A binder for this site on the bacterial Cys-tRNA(Pro)/Cys-tRNA(Cys) deacylase YbaK has to deal with three kinds of chemistry at once: a hydrophobic patch, exposed backbone groups that need hydrogen-bond partners, and an arginine-rich rim. All structures and changes in binding below are computed, and none has been measured.

Target sequence: METPALRALASSGVAFEVVRVDPPPRSAEESAARQGIALERLVRTIVVRRGADDYVFVLVPGGRQIDWPKLRAHLGVNRLALPDAEEAKAATGYERGAITPFGSRRPWPVIADATIPALERVAIGGGARGVNLHMTAADLLCATGAEVADVTKPA

Starting 77-residue minibinder: QDYRSMSAEELEALAQRQAQKLEEIRRENGGSFRDPQDEARLEMLQDALADFAAGKSHDEVLDDNPDVEPYLDKYFQ

Predicted starting complex, target first:
């Protein structure tokens, strides 16, 4: 399946591998196993509303979850919100379960959790269910322009 | 009902029912752990409910977890 993420990356020169999981996995653990990676290398993309028409992508490795106090402090705000599927699609161009910073409708800032750089290789969504992108953590950070910050805690 | 009037056992039971309800909703919406938005919301709610079970007041929970307010007040009004 061609996605905005795949089109953006194809023109970028970034080294990546497309790994398709069909039928789509029923859990993060199944997804990681079928992709041949440790769960911690499976990086979730969560879209967060910072303000009116103001969104941020937060990259969270498997086995971790957003630490909301840390994220609020990093972003300098008193409150954040999690958009529903309709709002997330309007902000990013992606359906639920398919959100990725690559090829997003608008170039929202990316915050990558501080544990990501040490992972070496990572998997991130490719803009459609069951479509995953494998690349080095360094290439992920560079290609997204991510700011690295301590914004998660163990799940 | 005011959370301060509930016993610790009543608060824990309520938190368990809410967590079970959220898990059922996640399962019914495709059964996928591949929807990070839904998982983040569940995690946020579970953190707040754990704070209630630990004896924090409604105000203390919302002071520490302001982002959960739209979801939590729905069940505790």
């Amino acid at each position: 399946m061609e996605t905005p993420a795949l089109r953006a990356l194809a023109s970028s020169g970034v080294a990546f591998e497309v790994v398709r999981v069909d039928p789509p996995p029923r859990s993060a653990e199944e997804s990681a196993a079928r992709q041949g990676i440790a769960l911690e290398r499976l990086v979730r993309t969560i879209v967060v509303r910072r303000g009116a028409d103001d969104y941020v992508f937060v990259l969270v490795p498997g086995g971790r979850q957003i630490d909301w106090p840390k994220l609020r402090a990093h972003l300098g705000v008193n409150r954040l919100a999690l958009p529903d599927a309709e709002e997330a699609k309007a902000a990013t161009g992606y359906e639920r379960g398919a959100i990725t910073p690559f090829g997003s409708r608008r170039p929202w800032p990316v915050i990558a959790d501080a544990t990501i750089p040490a992972l070496e290789r990572v998997a991130i969504g490719g803009g459609a269910r069951g479509v995953n992108l494998h690349m080095t953590a360094a290439d992920l950070l560079c290609a997204t322009g991510a700011e690295v910050a301590d914004v998660t805690k163990p799940a | 009902q005011d959370y301060r009037s509930m016993s610790a056992e009543e608060l824990e039971a309520l938190a368990q029912r809410q967590a079970q309800k959220l898990e059922e909703i996640r399962r019914e919406n495709g059964g996928s752990f591949r929807d990070p938005q839904d998982e983040a919301r569940l995690e946020m709610l579970q953190d707040a409910l754990a704070d209630f079970a630990a004896g924090k007041s409604h105000d203390e929970v919302l002071d520490d977890n302001p982002d959960v307010e739209p979801y939590l007040d729905k069940y505790f009004q």

The binder lays helix 2 across YbaK's Ile46, Trp68 and Leu82, while helix 4 meets the target's Arg72 and its loop from Arg79 to Leu82. Each mutant is made from the baseline, meaning the best design so far, and compared with it.

Versus the baseline, R41A is predicted to bind about equally well. The binder's Arg41, in helix 2, only grazes target Leu82, Pro83 and Asp84, and alanine still brushes Leu82. The long side chain seems to contribute little here. The swap is not kept.

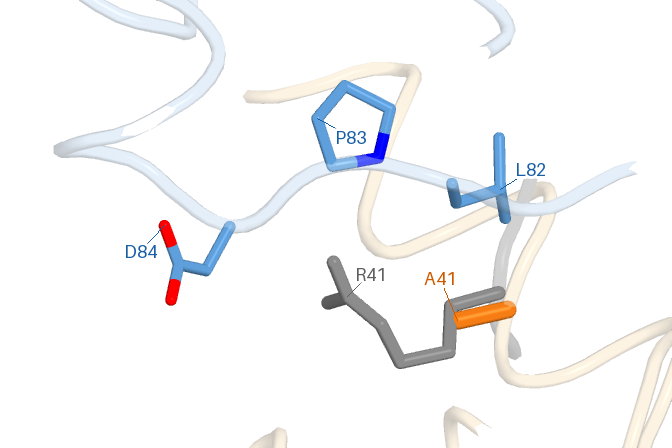
R41A beside target Leu82, Pro83 and Asp84, with the old side chain gray, the new one orange and target residues blue. Throughout, dashed lines are the polar contacts of just the one model drawn; the description keeps to bonds found in a majority of the models.

Predicted binding with Q37I worsens sharply. Gln37, in helix 2, rests against YbaK's Ile46 and Val47 and hydrogen-bonds to the backbone of its Val47 and Pro83. The mutant has no reliable pose to inspect, but an isoleucine side chain cannot make those bonds, which is a likely cause.

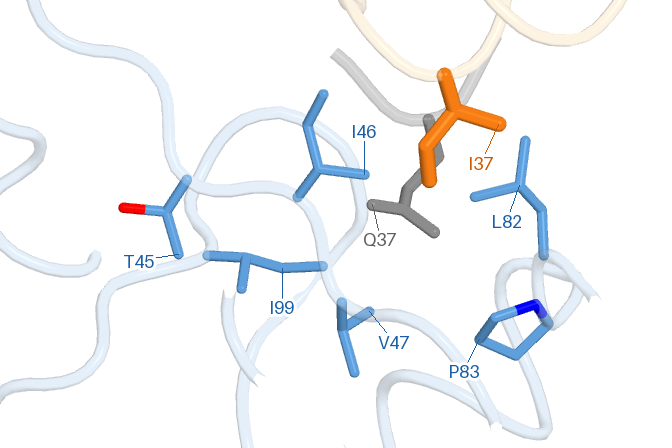
Q37I with target Ile46, Val47, Leu82 and Pro83.

Here is the call for M44Y: modelled binding is down. The binder's Met44, in helix 2, touches both Trp68 and Leu82 of the target, whereas tyrosine keeps only Trp68. Helix 4 also loses a salt bridge and a hydrogen bond to YbaK. Flexible methionine probably fits this patch better than a rigid ring does.

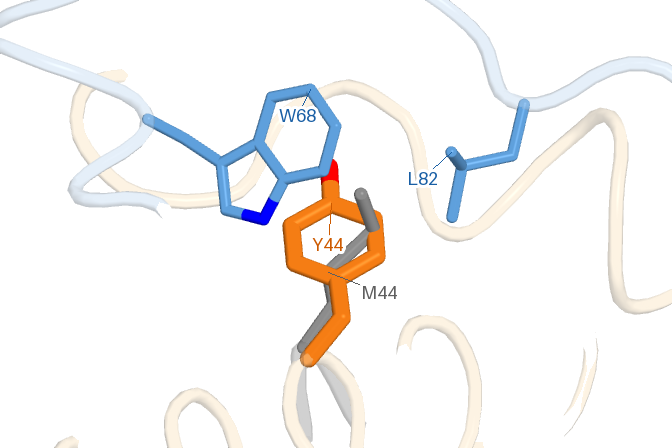
M44Y with target Trp68 and Leu82.

Against the baseline, R34L is expected to bind about as well. The binder's loop residue Arg34 lies against target Arg129, an awkward pairing of positive charges. Leucine removes the repulsion but makes no lasting contact, so the two effects may cancel.

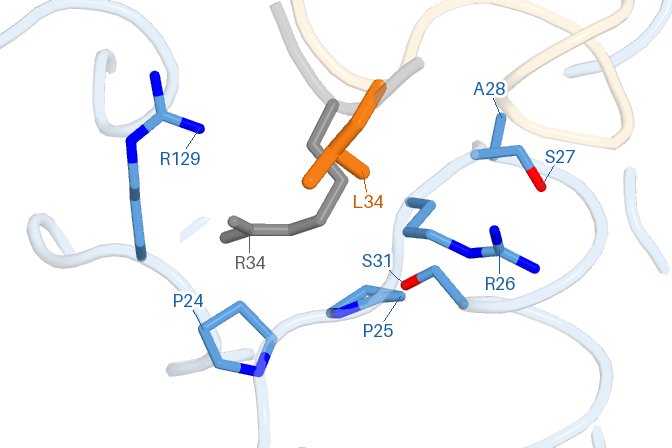
R34L near target Arg26, Ser27 and Arg129.

Computed binding with D67W holds. Asp67, in helix 4, forms a salt bridge with target Arg72 and hydrogen-bonds to the backbone of target Leu80. Tryptophan gives up the charge pair, leans on YbaK's Trp68 and Ala81, and bonds to Leu80 through its own backbone. It looks like an even trade of polar contacts for packing, and the baseline stays.

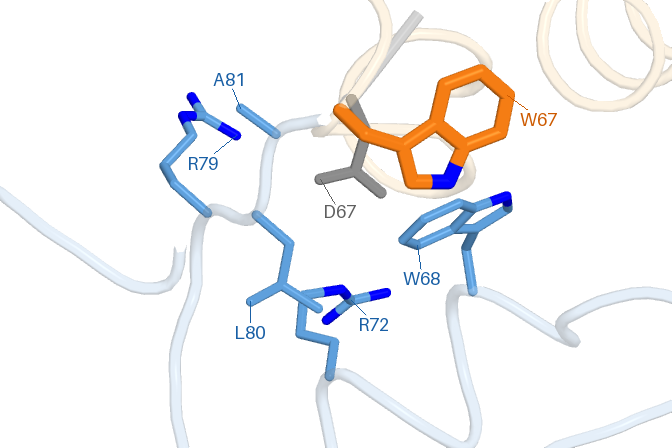
D67W with target Trp68, Arg72, Leu80 and Ala81.

For Q37F, the prediction is that binding is down. No dependable pose emerges, so the ring's contacts are unknown. Like isoleucine, phenylalanine lacks the amide that the binder's Gln37 offers to the target backbone, and hydrophobic bulk is apparently no substitute.

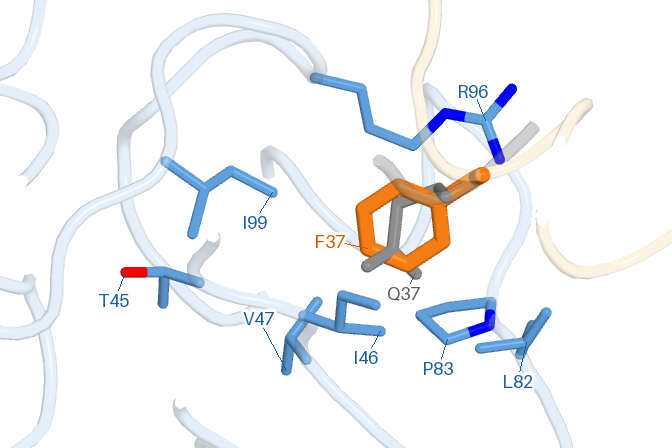
Q37F with target Ile46, Val47, Pro83 and Arg96.

Versus the baseline, P66D is predicted to bind worse. Pro66, in helix 4, sits against target Arg72, and its backbone bonds to target Arg79. The new aspartate pairs with Arg72 and bonds to the backbone of YbaK's Leu80, but the binder's Asp67 loses those very interactions. The swap seems to displace a neighbor while sacrificing proline's rigidity.

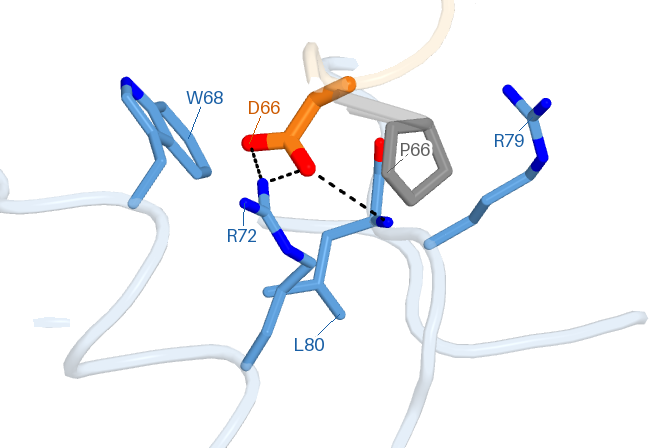
P66D, with the old binder laid onto the new pose, near target Trp68, Arg72, Arg79 and Leu80.

Modelled binding with A40L worsens greatly. Ala40, in helix 2, tucks its methyl group against target Ile46 and Leu82. With leucine there, the binder cannot be placed with confidence. The likely trouble is space: where a helix lies this close, a larger side chain can prop it off the surface.

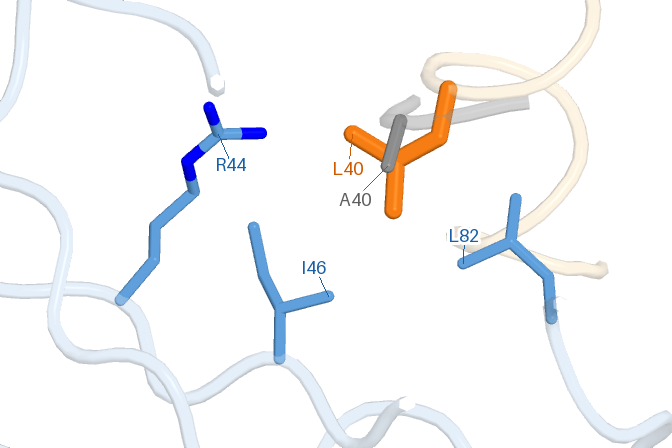
A40L with target Arg44, Ile46 and Leu82.

The call for E69D is that predicted binding is flat. Either acid at this helix 4 position forms a salt bridge with target Arg79, so the charge pair tolerates a shorter reach. Some contacts shift elsewhere with no clear net effect, and the starting design remains the baseline.

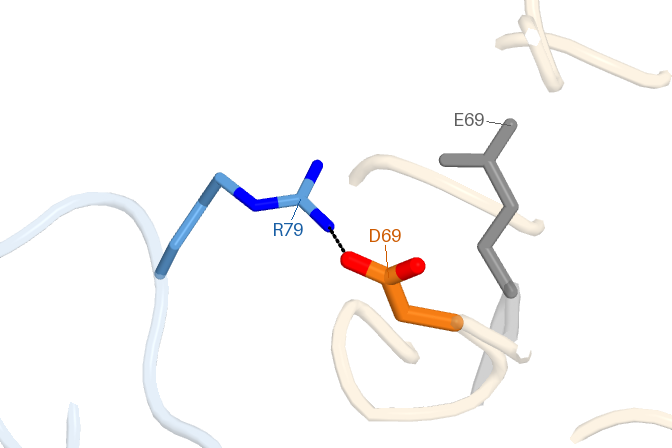
E69D with target Arg79.

Compared with the baseline, S32G is predicted to bind better. Serine and glycine both merely skim the target from the loop before helix 2, but with glycine the binder's Arg34 gains a backbone-to-backbone hydrogen bond with target Arg26. Glycine's wider range of backbone angles may let the loop settle. The binder's Glu43 loses its salt bridge to target Arg44, and its Asp64 a hydrogen bond to target Arg72, apparently an affordable price. S32G is carried forward.

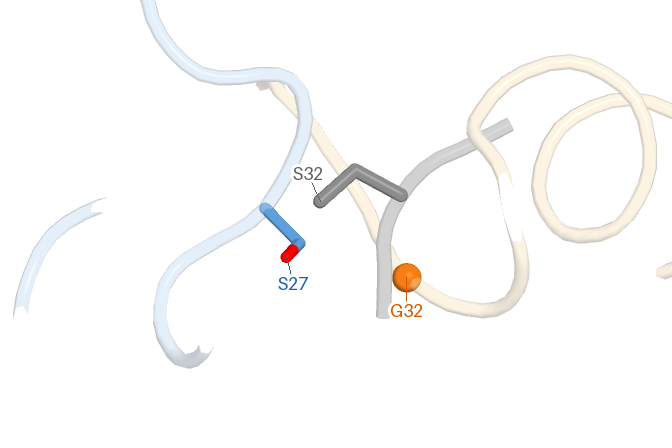
S32G, with the old binder laid onto the new pose, near target Ser27.

Expected binding with E43I worsens. In this baseline, Glu43 of helix 2 lies against target Gln65, which isoleucine hardly reaches. Packing is also lost between binder Gln37 and target Ile46, and between binder Met44 and target Trp68. A long polar side chain probably suits this spot better than a short, branched hydrophobic one.

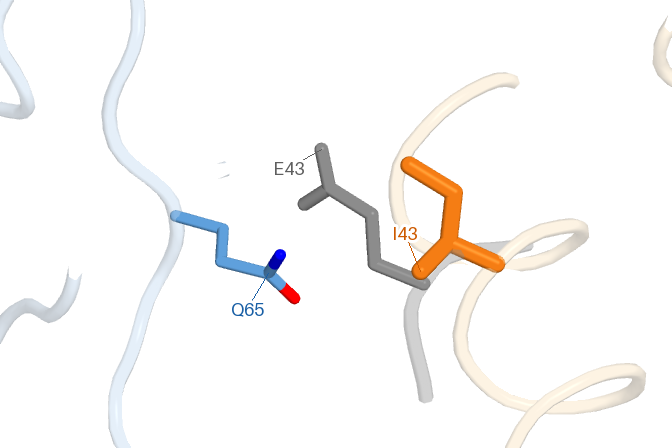
E43I with target Gln65.

Here is the call for V61I: computed binding is flat. Neither valine nor isoleucine at this helix 3 position keeps in contact with YbaK, and the binder seems to absorb the extra carbon easily. The swap is not kept.

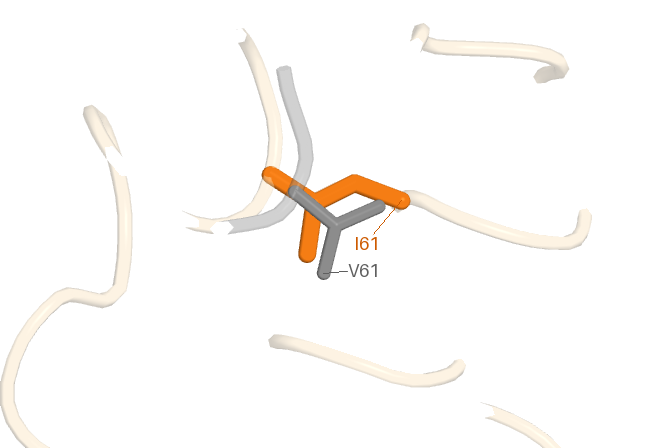
V61I, with no target residue close enough to draw.

Versus the baseline, S5K is modelled as binding about equally well. Position 5 lies in a loop near the binder's N-terminus, where neither serine nor lysine engages the target, so the added charge presumably has little to act on.

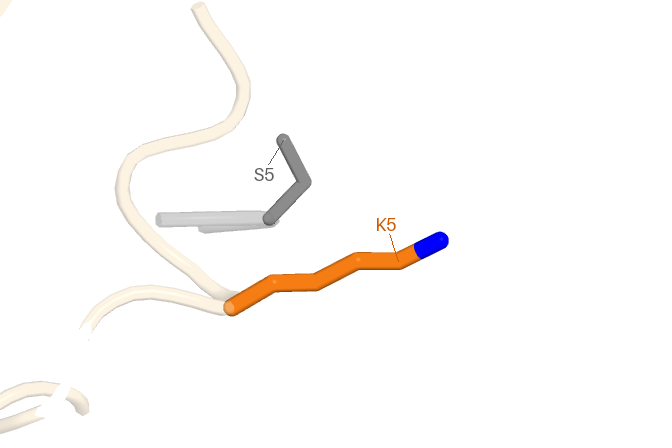
S5K, with no target residue near enough to show.

Predicted binding with A40I worsens. Isoleucine retains the helix 2 alanine's contacts with target Ile46 and Leu82 and even adds Trp68. However, the binder's Arg34 loses its backbone bond and packing with target Arg26. As with leucine, extra bulk probably disturbs how the binder sits, even though the swapped residue itself touches more.

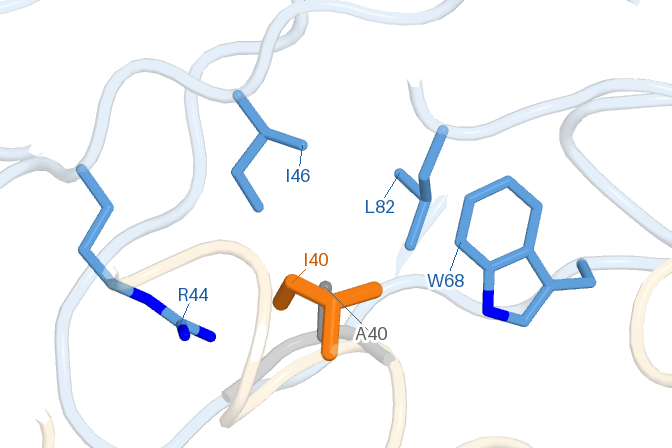
A40I with target Arg44, Ile46, Trp68 and Leu82.

For D35E, the computed call is that binding is down. The binder's Asp35, just before helix 2, nestles against target Arg96 and Gly97 and forms a salt bridge with Arg96. Glutamate keeps that bridge, adds another to target Arg129 and hydrogen-bonds to the Gly97 backbone. These contacts don't explain the drop, though the cost of ordering a longer side chain is one possibility.

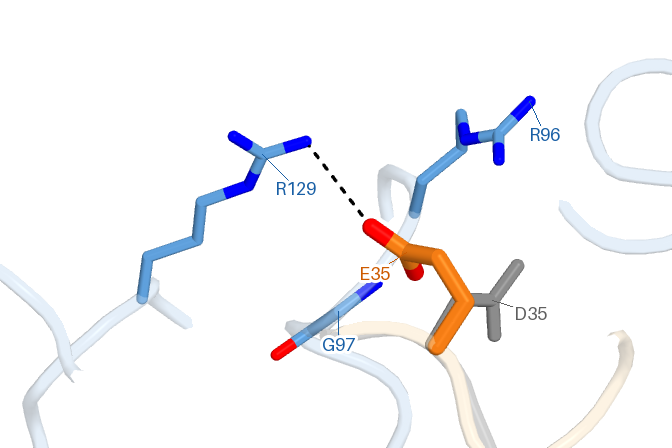
D35E with target Arg96, Gly97 and Arg129.

Against the baseline, A15L is predicted to bind far better. Neither residue at this helix 1 position makes a stable contact with YbaK, although the binder's Pro70, in helix 4, now rests on target Arg79 and Ala81. Leucine may fill out the binder's own core and steady the binding helices, but the contacts alone don't account for so large a gain. A15L joins S32G in the baseline.

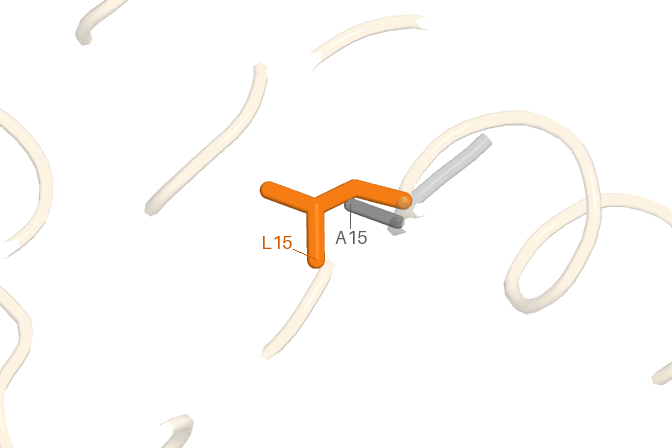
A15L, with no target residue within drawing range.

Modelled binding with R41A improves on this baseline. Here the binder's Arg41 lies against target Leu82 and hydrogen-bonds to its backbone. Alanine only brushes Leu82, and the binder's Lys74 takes over the backbone bond, leaving its salt bridge with target Asp84. Removing the arginine may give helix 4 better access. The same swap was neutral in the starting design, so its value appears to depend on context. R41A is carried forward.

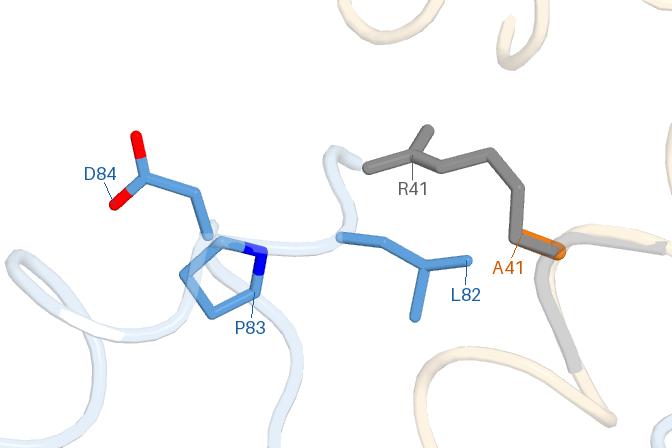
R41A with target Leu82, Pro83 and Asp84.

The call for K74Q is that predicted binding is flat. Glutamine in helix 4 keeps lysine's hydrogen bond to the backbone of target Leu82 and drops the contact with target Asp84. A neutral donor appears to serve as well as a charged one, and Lys74 stays.

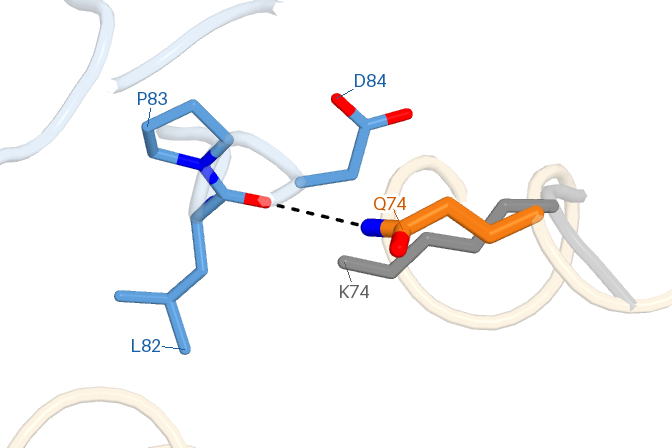
K74Q with target Leu82, Pro83 and Asp84.

The best design of the series is A15L+S32G+R41A, which is predicted to bind far better than the start and has a confidently modelled interface.

Its sequence: QDYRSMSAEELEALLQRQAQKLEEIRRENGGGFRDPQDEAALEMLQDALADFAAGKSHDEVLDDNPDVEPYLDKYFQ

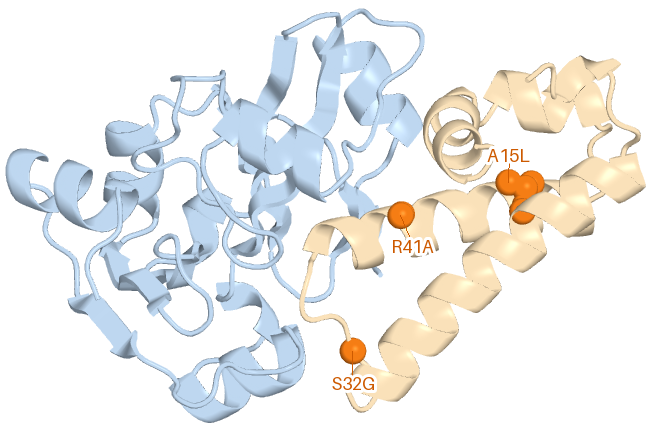
The whole final complex, with YbaK pale blue, the binder pale orange and the side chains that differ from the start as orange spheres.

For this target, the predictions favor a closely seated helix 2. On the binder, that means glutamine at 37 to hydrogen-bond to YbaK's backbone, a small alanine at 40 against target Ile46 and Leu82, and a flexible methionine at 44 spanning target Trp68 and Leu82. Glutamate is preferred to isoleucine at 43, beside target Gln65.

Around that center, binder acids meet the target's basic rim: Asp35 and Asp38 pair with Arg96, Glu39 with Arg44, Asp47 with Lys153, Asp67 with Arg72, and Glu69 with Arg79. Not all of these pairs are tested, and there is some latitude, since binder position 69 accepts either acid and 67 tolerates tryptophan. The predictions also favor changes that seem to act indirectly: glycine at 32, leucine at 15 and, with those in place, alanine at 41.

They argue against hydrophobic replacements at binder position 37, extra bulk at 40, tyrosine at 44, a longer acid at 35 and aspartate in place of Pro66. A swap can add contacts of its own and still lower predicted binding, so check what it does to the rest of the interface.